# Designing a minibinder for a Heimdallarchaeum GINS protein

The target is the DNA replication complex GINS family protein from Heimdallarchaeum.

Target sequence: MHLTKDEVLKELERLQHDFEEKKVEVKCLESREEFDIGGKKIKLQKGSILQIPFWIAYILHKESLVEYDFLKKFNLSSVHFLTEKEKAKKALQPIDPFFYIIAKKTIEEFKEQKTISFRELEILEIELRELMTLRLNKVINMSTKSKNITSTIRNLTVEEKWLYDIVADAVEKWKIMVG

Starting binder: MSLSERLLEAALEVLEEALGPEMYEEFMEENGDEIEEIAEEAGDSENDPDEQFIDILKALFLLFFDFMFNFSSS

A model of the two together, with the target as the first chain:
């Protein structure tokens, strides 16, 4: 079976989509009569707070109909805190299961709408790369071990779980091959 | 072929299996120079083969996440 780039991206997005069914809090920016979105009926009242699945929140945010409460939690200070905590501890630290999805989408939004300065965006991207590097090193190390603490495994994002499973299988096969 | 090059080849087989052939080819075209550096850096180390393989996997998946997520400012 041969997959195109778009088909591979869709498979990765499908894995992430299963985690996007978790509900997030949004603030409605405009009123809208009831409408269907992906088989769900949504009605918006300006100023109201809704609890909706993340994937719906993303679509409505792109249409400027809702504001993500997560944007208040995703900023240079919070990313710096996560990075420093990850540096300070040997074990993989707790993080929002949607963290990488939120980070990617938020940075794209900042670049498109220029809502933060270029310098702040540059620093944010540097901090995110450092955090990602720290976590990936830990995830790969975890994949090489036969036994991991259950609470640490629960700290994996969906992308990190995908990576963990792939690397664990590869390391086992490699050890058999090279004897 | 050096040990580090053999280990890189094995790690790339892991990546190709995970990504599928078309995504893998695109990744390889975009990142060929960086991938060669990964093998050279691993081979220049004093690490044993198991550690070199793990270091190569770490570098490859970090490069892939950069490729897919584009967090870097240019």
């Amino acid at each position: 079976m041969h997959l195109t780039k778009d088909e591979v991206l869709k498979e990765l997005e499908r894995l992430q989509h299963d985690f996007e069914e978790k509900k997030v809090e949004v603030k409605c920016l405009e009123s809208r009569e009831e409408f269907d979105i992906g088989g769900k009926k949504i009605k918006l009242q300006k100023g109201s707070i809704l609890q909706i699945p993340f994937w719906i929140a993303y679509i409505l945010h792109k249409e400027s109909l809702v504001e993500y409460d997560f944007l208040k939690k995703f900023n240079l200070s919070s990313v710096h805190f996560l990075t420093e905590k990850e540096k300070a501890k040997k074990a993989l630290q707790p993080i929002d299961p949607f963290f990488y999805i939120i980070a990617k989408k938020t940075i794209e939004e900042f670049k498109e709408q220029k809502t933060i300065s270029f310098r702040e965006l540059e620093i944010l991207e540097i901090e995110l790369r450092e955090l990602m590097t720290l976590r990936l090193n830990k995830v790969i190390n975890m994949s090489t071990k036969s036994k991991n603490i259950t609470s640490t495994i629960r700290n994996l994002t969906v992308e990190e779980k995908w990576l963990y499973d792939i690397v664990a299988d590869a390391v086992e096969k490699w050890k058999i091959m090279v004897g | 072929m050096s040990l580090s090059e053999r280990l890189l080849e094995a790690a790339l087989e892991v990546l190709e299996e995970a990504l599928g052939p078309e995504m893998y080819e695109e990744f390889m075209e975009e990142n060929g120079d960086e991938i060669e550096e990964i093998a050279e850096e691993a081979g220049d180390s004093e690490n044993d083969p198991d550690e070199q393989f793990i270091d190569i996997l770490k570098a490859l998946f970090l490069l892939f996440f950069d490729f897919m997520f584009n967090f870097s400012s240019s």

Every structure and binding outcome here is a prediction drawn from a modelled interface, not a measurement.

## The binder's first and third helices

Problem: Binder Arg6, in the first helix, has no lasting contact with the target. What does Arg6→Lys do?

Solution: The modelled interface holds steady, and the starting design remains the running best. Lysine keeps the positive charge and likewise finds no partner.

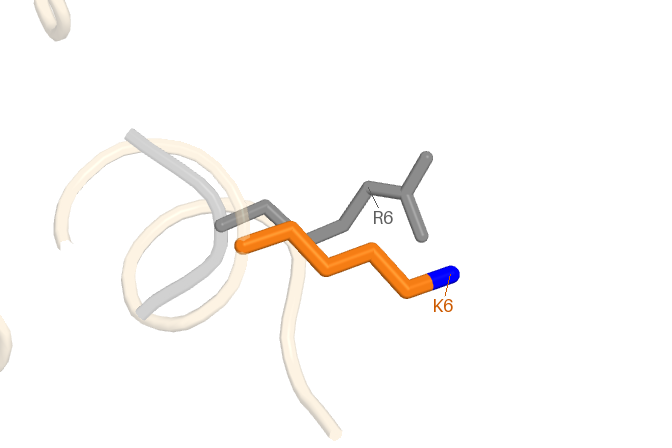
Arg6→Lys, with the old side chain gray and the new one orange; target residues, blue in close-ups, are too distant to appear. In every panel, a dashed line is a polar contact in that particular model; some don't hold up in repeat predictions, and the text doesn't count them.

Problem: Binder Phe53, in the third helix, rests against target Trp174. How does Phe53→Met fare?

Solution: The modelled interface is about as good, and the mutant is set aside. Methionine meets target Val171 and Trp174, so a flexible hydrophobic chain can apparently stand in for the ring.

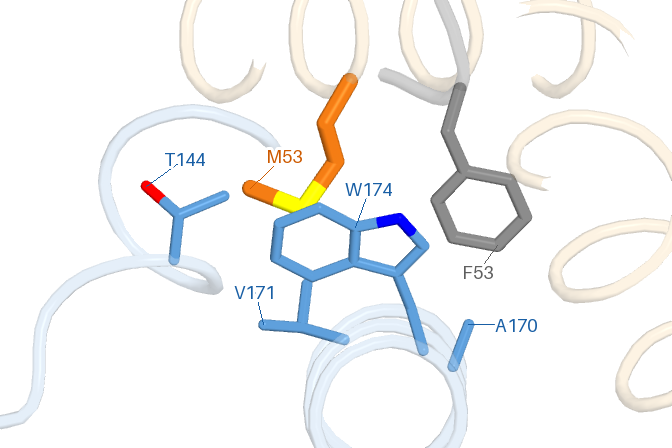
Phe53→Met beside target Thr144, Ala170, Val171 and Trp174.

Problem: Binder Val14, in the first helix, touches target Ala170, while Phe65, in the third, lies against target Met132, Leu136, Glu159 and Trp162. What follows from Val14→Ser + Phe65→Trp?

Solution: The modelled interface improves, making this mutant the running best. Ser14 hydrogen-bonds to target Asp169 and the backbone of Ala170. Trp65 trades target Trp162 for Glu160 and Leu163. Either the polar bonds or the larger ring could be responsible; this mutant cannot separate them.

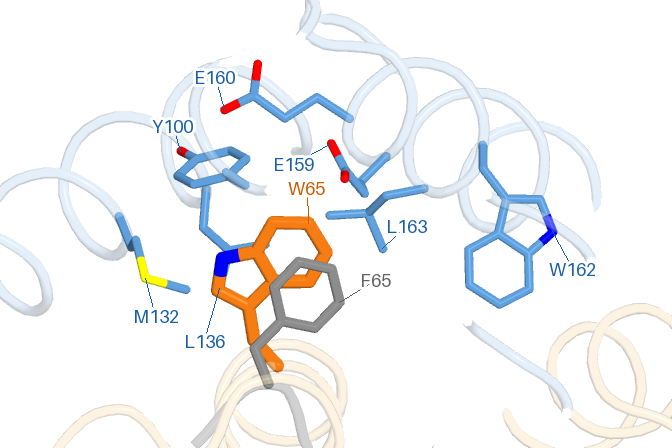
Phe65→Trp among target Met132, Leu136, Glu159, Glu160, Trp162 and Leu163.

## The aromatic end of the third helix

Problem: Binder Phe69 leans on target Glu159. What happens with Phe69→Trp?

Solution: This mutant becomes the running best, as the modelled interface improves. Trp69 contacts target Lys104, Leu128 and Met132, and its backbone hydrogen-bonds to Lys104. Binder Phe71 gives up those same partners and moves to target Lys5. The broader ring probably fills this largely nonpolar patch better.

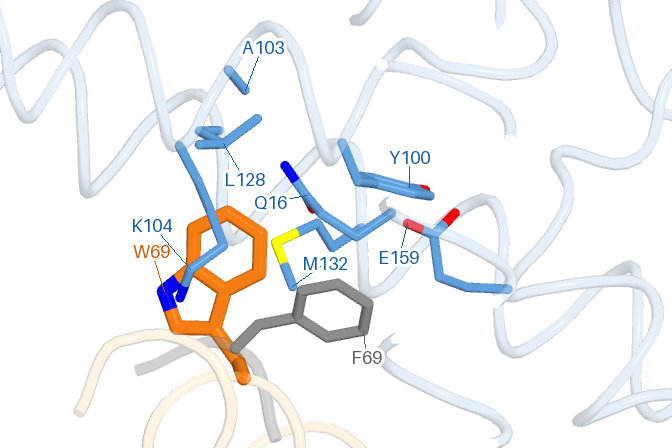
Phe69→Trp with target Tyr100, Lys104, Leu128, Met132 and Glu159.

Problem: Binder Glu26, in the second helix, forms a salt bridge with target Lys5, and binder Phe61 nestles against target Leu163, Ile166 and Val167. Where does Glu26→Gln + Phe61→Trp lead?

Solution: The modelled interface deteriorates sharply, and both replacements are dropped. Gln26 loses the salt bridge. Trp61 adds target Leu136, but the binder's first helix loses contacts, including the Ser14 hydrogen bond to target Asp169. The missing charge, crowding by the larger ring, or both may be to blame.

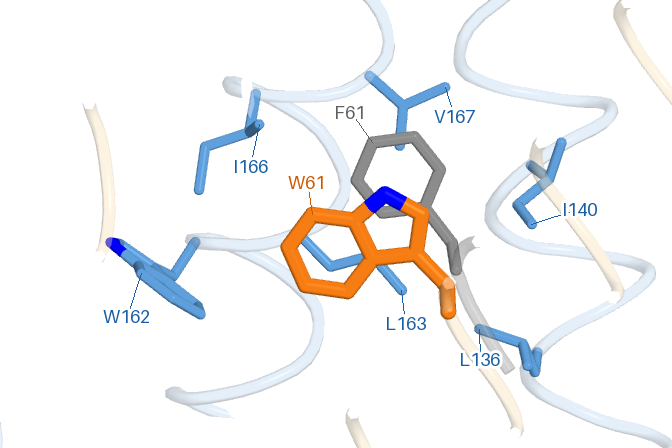
Phe61→Trp amid target Leu136, Leu163, Ile166 and Val167.

Problem: Binder Asp66 makes a salt bridge with target Arg129. What comes of Asp66→Phe?

Solution: The modelled interface improves, and Phe66 joins the running best. Its ring lies against target Arg129 and Met132, while binder Leu62 and Trp65 also gain contacts. Covering methionine and the long arginine side chain seems worth more here than pairing charges.

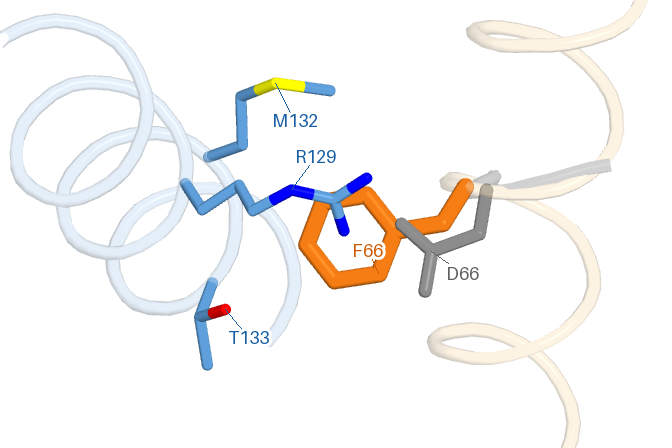
Asp66→Phe next to target Arg129, Met132 and Thr133.

Problem: Binder Arg6 now grazes target Met177, and binder Trp65 contacts target Tyr100, Leu136, Glu159 and Glu160. What is the effect of Arg6→Lys + Trp65→Phe?

Solution: The modelled interface deteriorates, so the running best stands. Lys6 grazes the same methionine. Phe65 keeps target Tyr100 and meets Met132 and Leu163, but loses Leu136 and both glutamates. Since Arg6→Lys alone was neutral earlier, the smaller ring is the likelier cause.

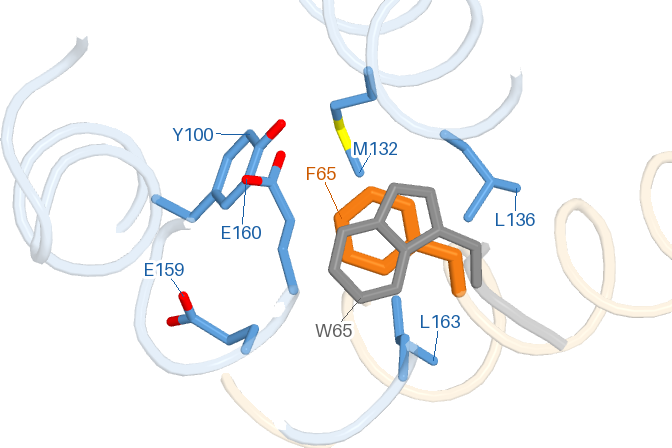
Trp65→Phe with target Tyr100, Met132, Leu136, Glu159, Glu160 and Leu163.

## The first and second helices

Problem: Binder Glu9, in the first helix, has no regular partner on the target. Does Glu9→Gln matter?

Solution: The modelled interface is essentially unchanged, and the replacement is not kept. Glutamine has no partner either, suggesting that this charge contributes little.

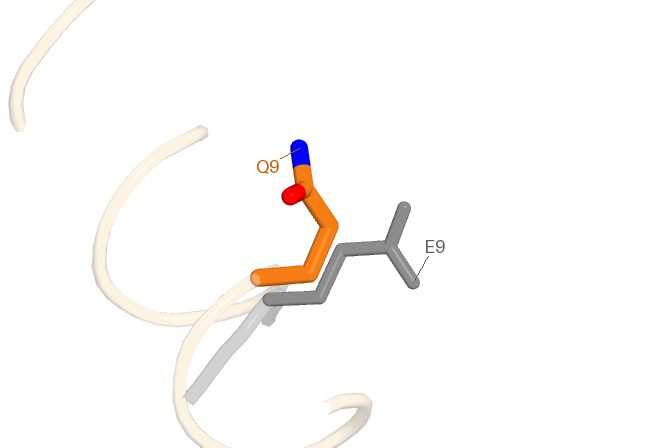
Glu9→Gln, with no target residue near enough to draw.

Problem: Binder Ala11, in the first helix, brushes target Ala170, and Pro21, in the second, brushes target Leu3. What about Ala11→Met + Pro21→Val?

Solution: The mutant is discarded because the modelled interface deteriorates greatly. Both new side chains make only glancing contact, while binder Glu13 and Asp50 lose target Lys173 and Trp174, respectively. The contacts do not readily explain so large a drop; added bulk or the loss of proline might disturb how the helices sit.

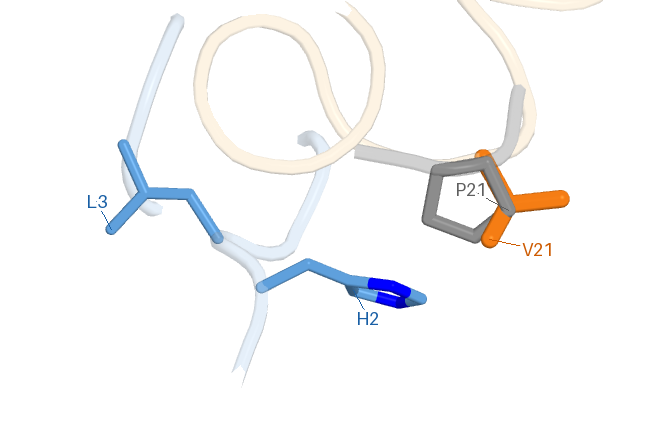
Pro21→Val near target His2 and Leu3.

## Along the third helix

Problem: Binder Phe71 sits against target Lys5 and Leu9. How does the design respond to Phe71→Met?

Solution: The modelled interface stays level, and the running best keeps Phe71. Methionine makes no lasting contact, so the ring's contacts appear dispensable.

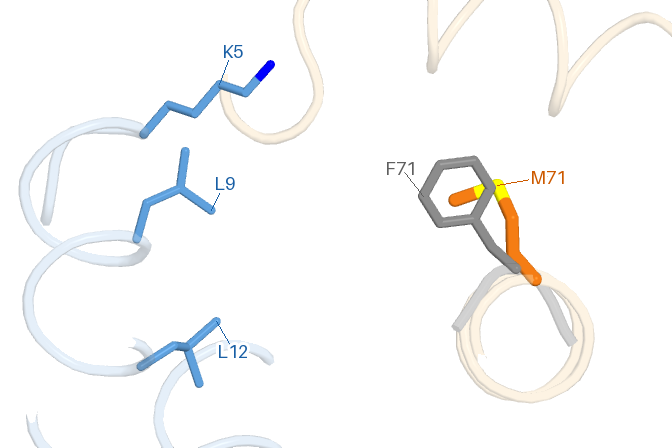
Phe71→Met with target Lys5, Leu9 and Leu12.

Problem: Binder Ile54 only skims target Asn141 and Thr144. What does Ile54→Leu bring?

Solution: Little changes in the modelled interface, and isoleucine stays. Leucine skims the same residues plus target Ile140, probably too lightly for the different branching to matter.

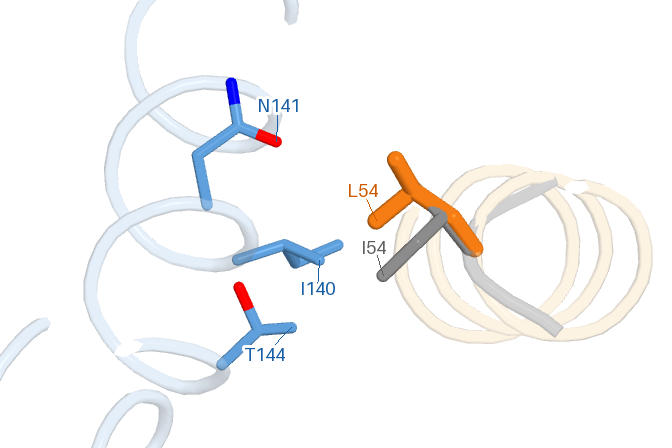
Ile54→Leu facing target Ile140, Asn141 and Thr144.

Problem: Binder Leu62 contacts target Thr133. How does Leu62→Trp turn out?

Solution: The modelled interface is comparable, and the mutant is left behind. Trp62 hydrogen-bonds to target Thr133 and reaches Leu136, but binder Lys58 loses its hydrogen bond to target Asn141. Gains and losses may cancel.

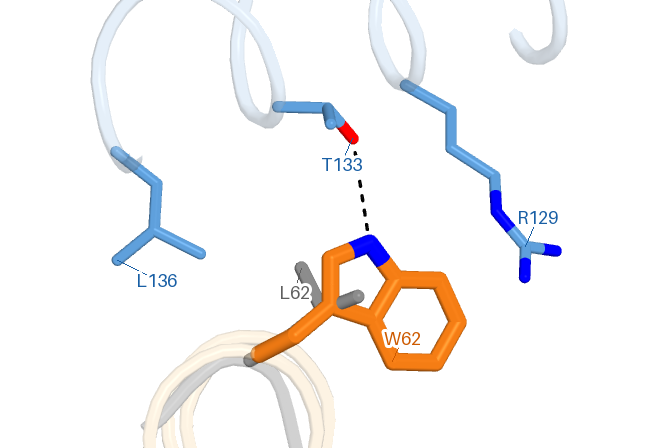
Leu62→Trp beside target Arg129, Thr133 and Leu136.

Problem: Binder Phe53 now rests on target Val171 and Trp174. What results from Phe53→Asp?

Solution: The modelled interface neither improves nor deteriorates appreciably, and Phe53 remains. Aspartate hardly reaches target Trp174, but binder Leu3 and Ala10 pick up contacts with that residue, which may compensate.

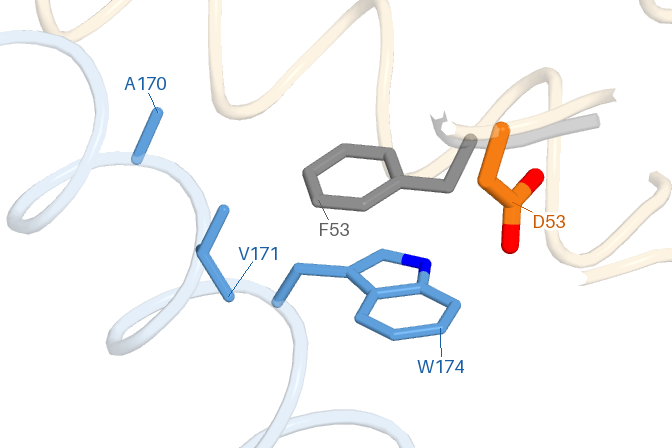
Phe53→Asp near target Ala170, Val171 and Trp174.

Problem: Binder Phe66 covers target Arg129 and Met132. What does Phe66→Trp do?

Solution: With tryptophan the modelled interface deteriorates, so Phe66 is retained. Trp66 has the same partners, leaving the result unexplained by contacts alone. The larger ring may fit this surface less comfortably.

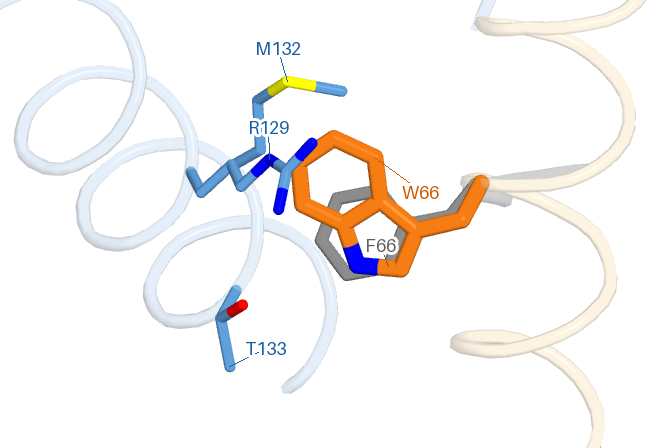
Phe66→Trp against target Arg129, Met132 and Thr133.

Problem: Binder Glu9 has no steady partner, whereas binder Trp65 meets target Tyr100, Leu136, Glu159 and Glu160. How does Glu9→Gln + Trp65→Phe compare with the running best?

Solution: The modelled interface deteriorates, and neither replacement is kept. Gln9 stays unengaged. Phe65 touches target Tyr100, Met132, Leu136 and Leu163 but again misses both glutamates. Because Glu9→Gln alone is neutral, the loss points to position 65, where tryptophan's longer reach probably matters.

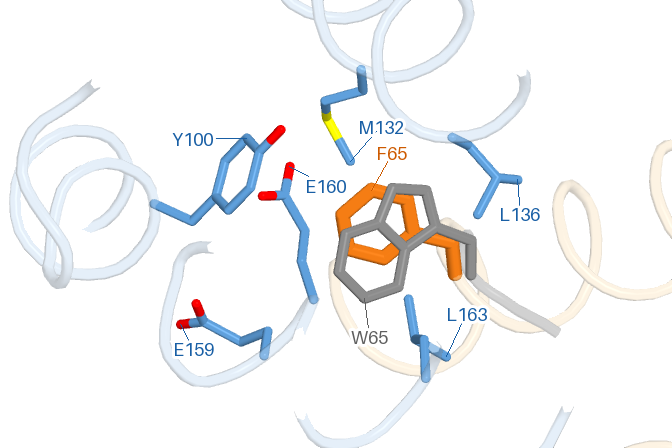
Trp65→Phe among target Tyr100, Met132, Leu136, Glu159, Glu160 and Leu163.

Problem: Binder Lys58 lies along target Asn137 and Ile140 and hydrogen-bonds to Asn141, while binder Asn70 just reaches target Arg129. What follows from Lys58→Tyr + Asn70→Asp?

Solution: The modelled interface comes out about even, leaving the running best in place. Tyr58 keeps the packing without the hydrogen bond, and Asp70 forms a salt bridge with target Arg129. The effects may offset each other, or both may be small.

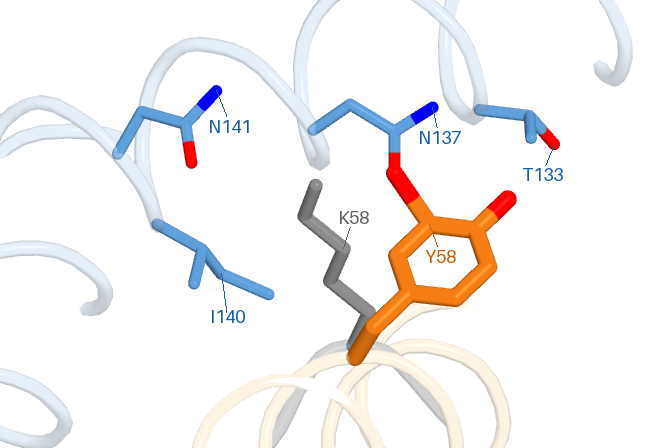
Lys58→Tyr with target Thr133, Asn137, Ile140 and Asn141.

## The whole interface

The best design carries Val14→Ser + Phe65→Trp + Asp66→Phe + Phe69→Trp. Its interface is confidently modelled and predicted to be far better than the starting one.

Final binder: MSLSERLLEAALESLEEALGPEMYEEFMEENGDEIEEIAEEAGDSENDPDEQFIDILKALFLLFWFFMWNFSSS

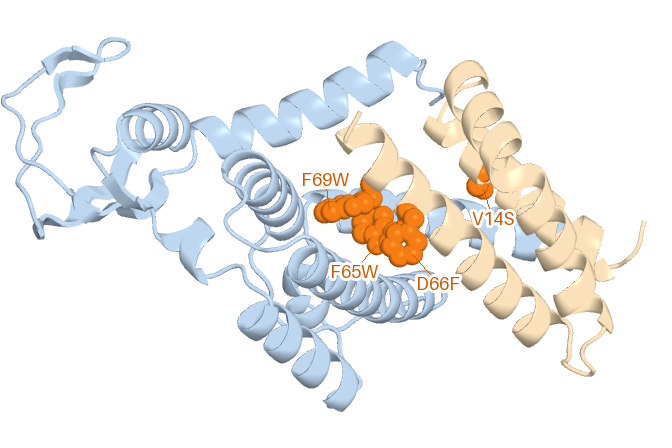
The final complex, with the target pale blue, the binder pale orange and the side chains that differ from the start as orange spheres.

The predictions favor an aromatic cluster on the binder's third helix, with each ring sized to its site. Tryptophan at 65 spans target Tyr100, Leu136, Glu159 and Glu160. Phenylalanine at 66 covers target Arg129 and Met132. Tryptophan at 69 lies among target Tyr100, Ala103, Lys104, Leu128 and Met132.

Around that cluster, the favored design has Phe61 on the target's hydrophobic Leu163, Ile166 and Val167, Glu26 paired with target Lys5, and a small hydrogen-bonding Ser14 beside target Asp169, although none of these is tested alone. Binder positions 6, 9, 53, 54, 62 and 71 tolerate the replacements tried without predicted gain.

The predictions argue against phenylalanine at 65, aspartate or tryptophan at 66, and especially the pairs Glu26→Gln + Phe61→Trp and Ala11→Met + Pro21→Val.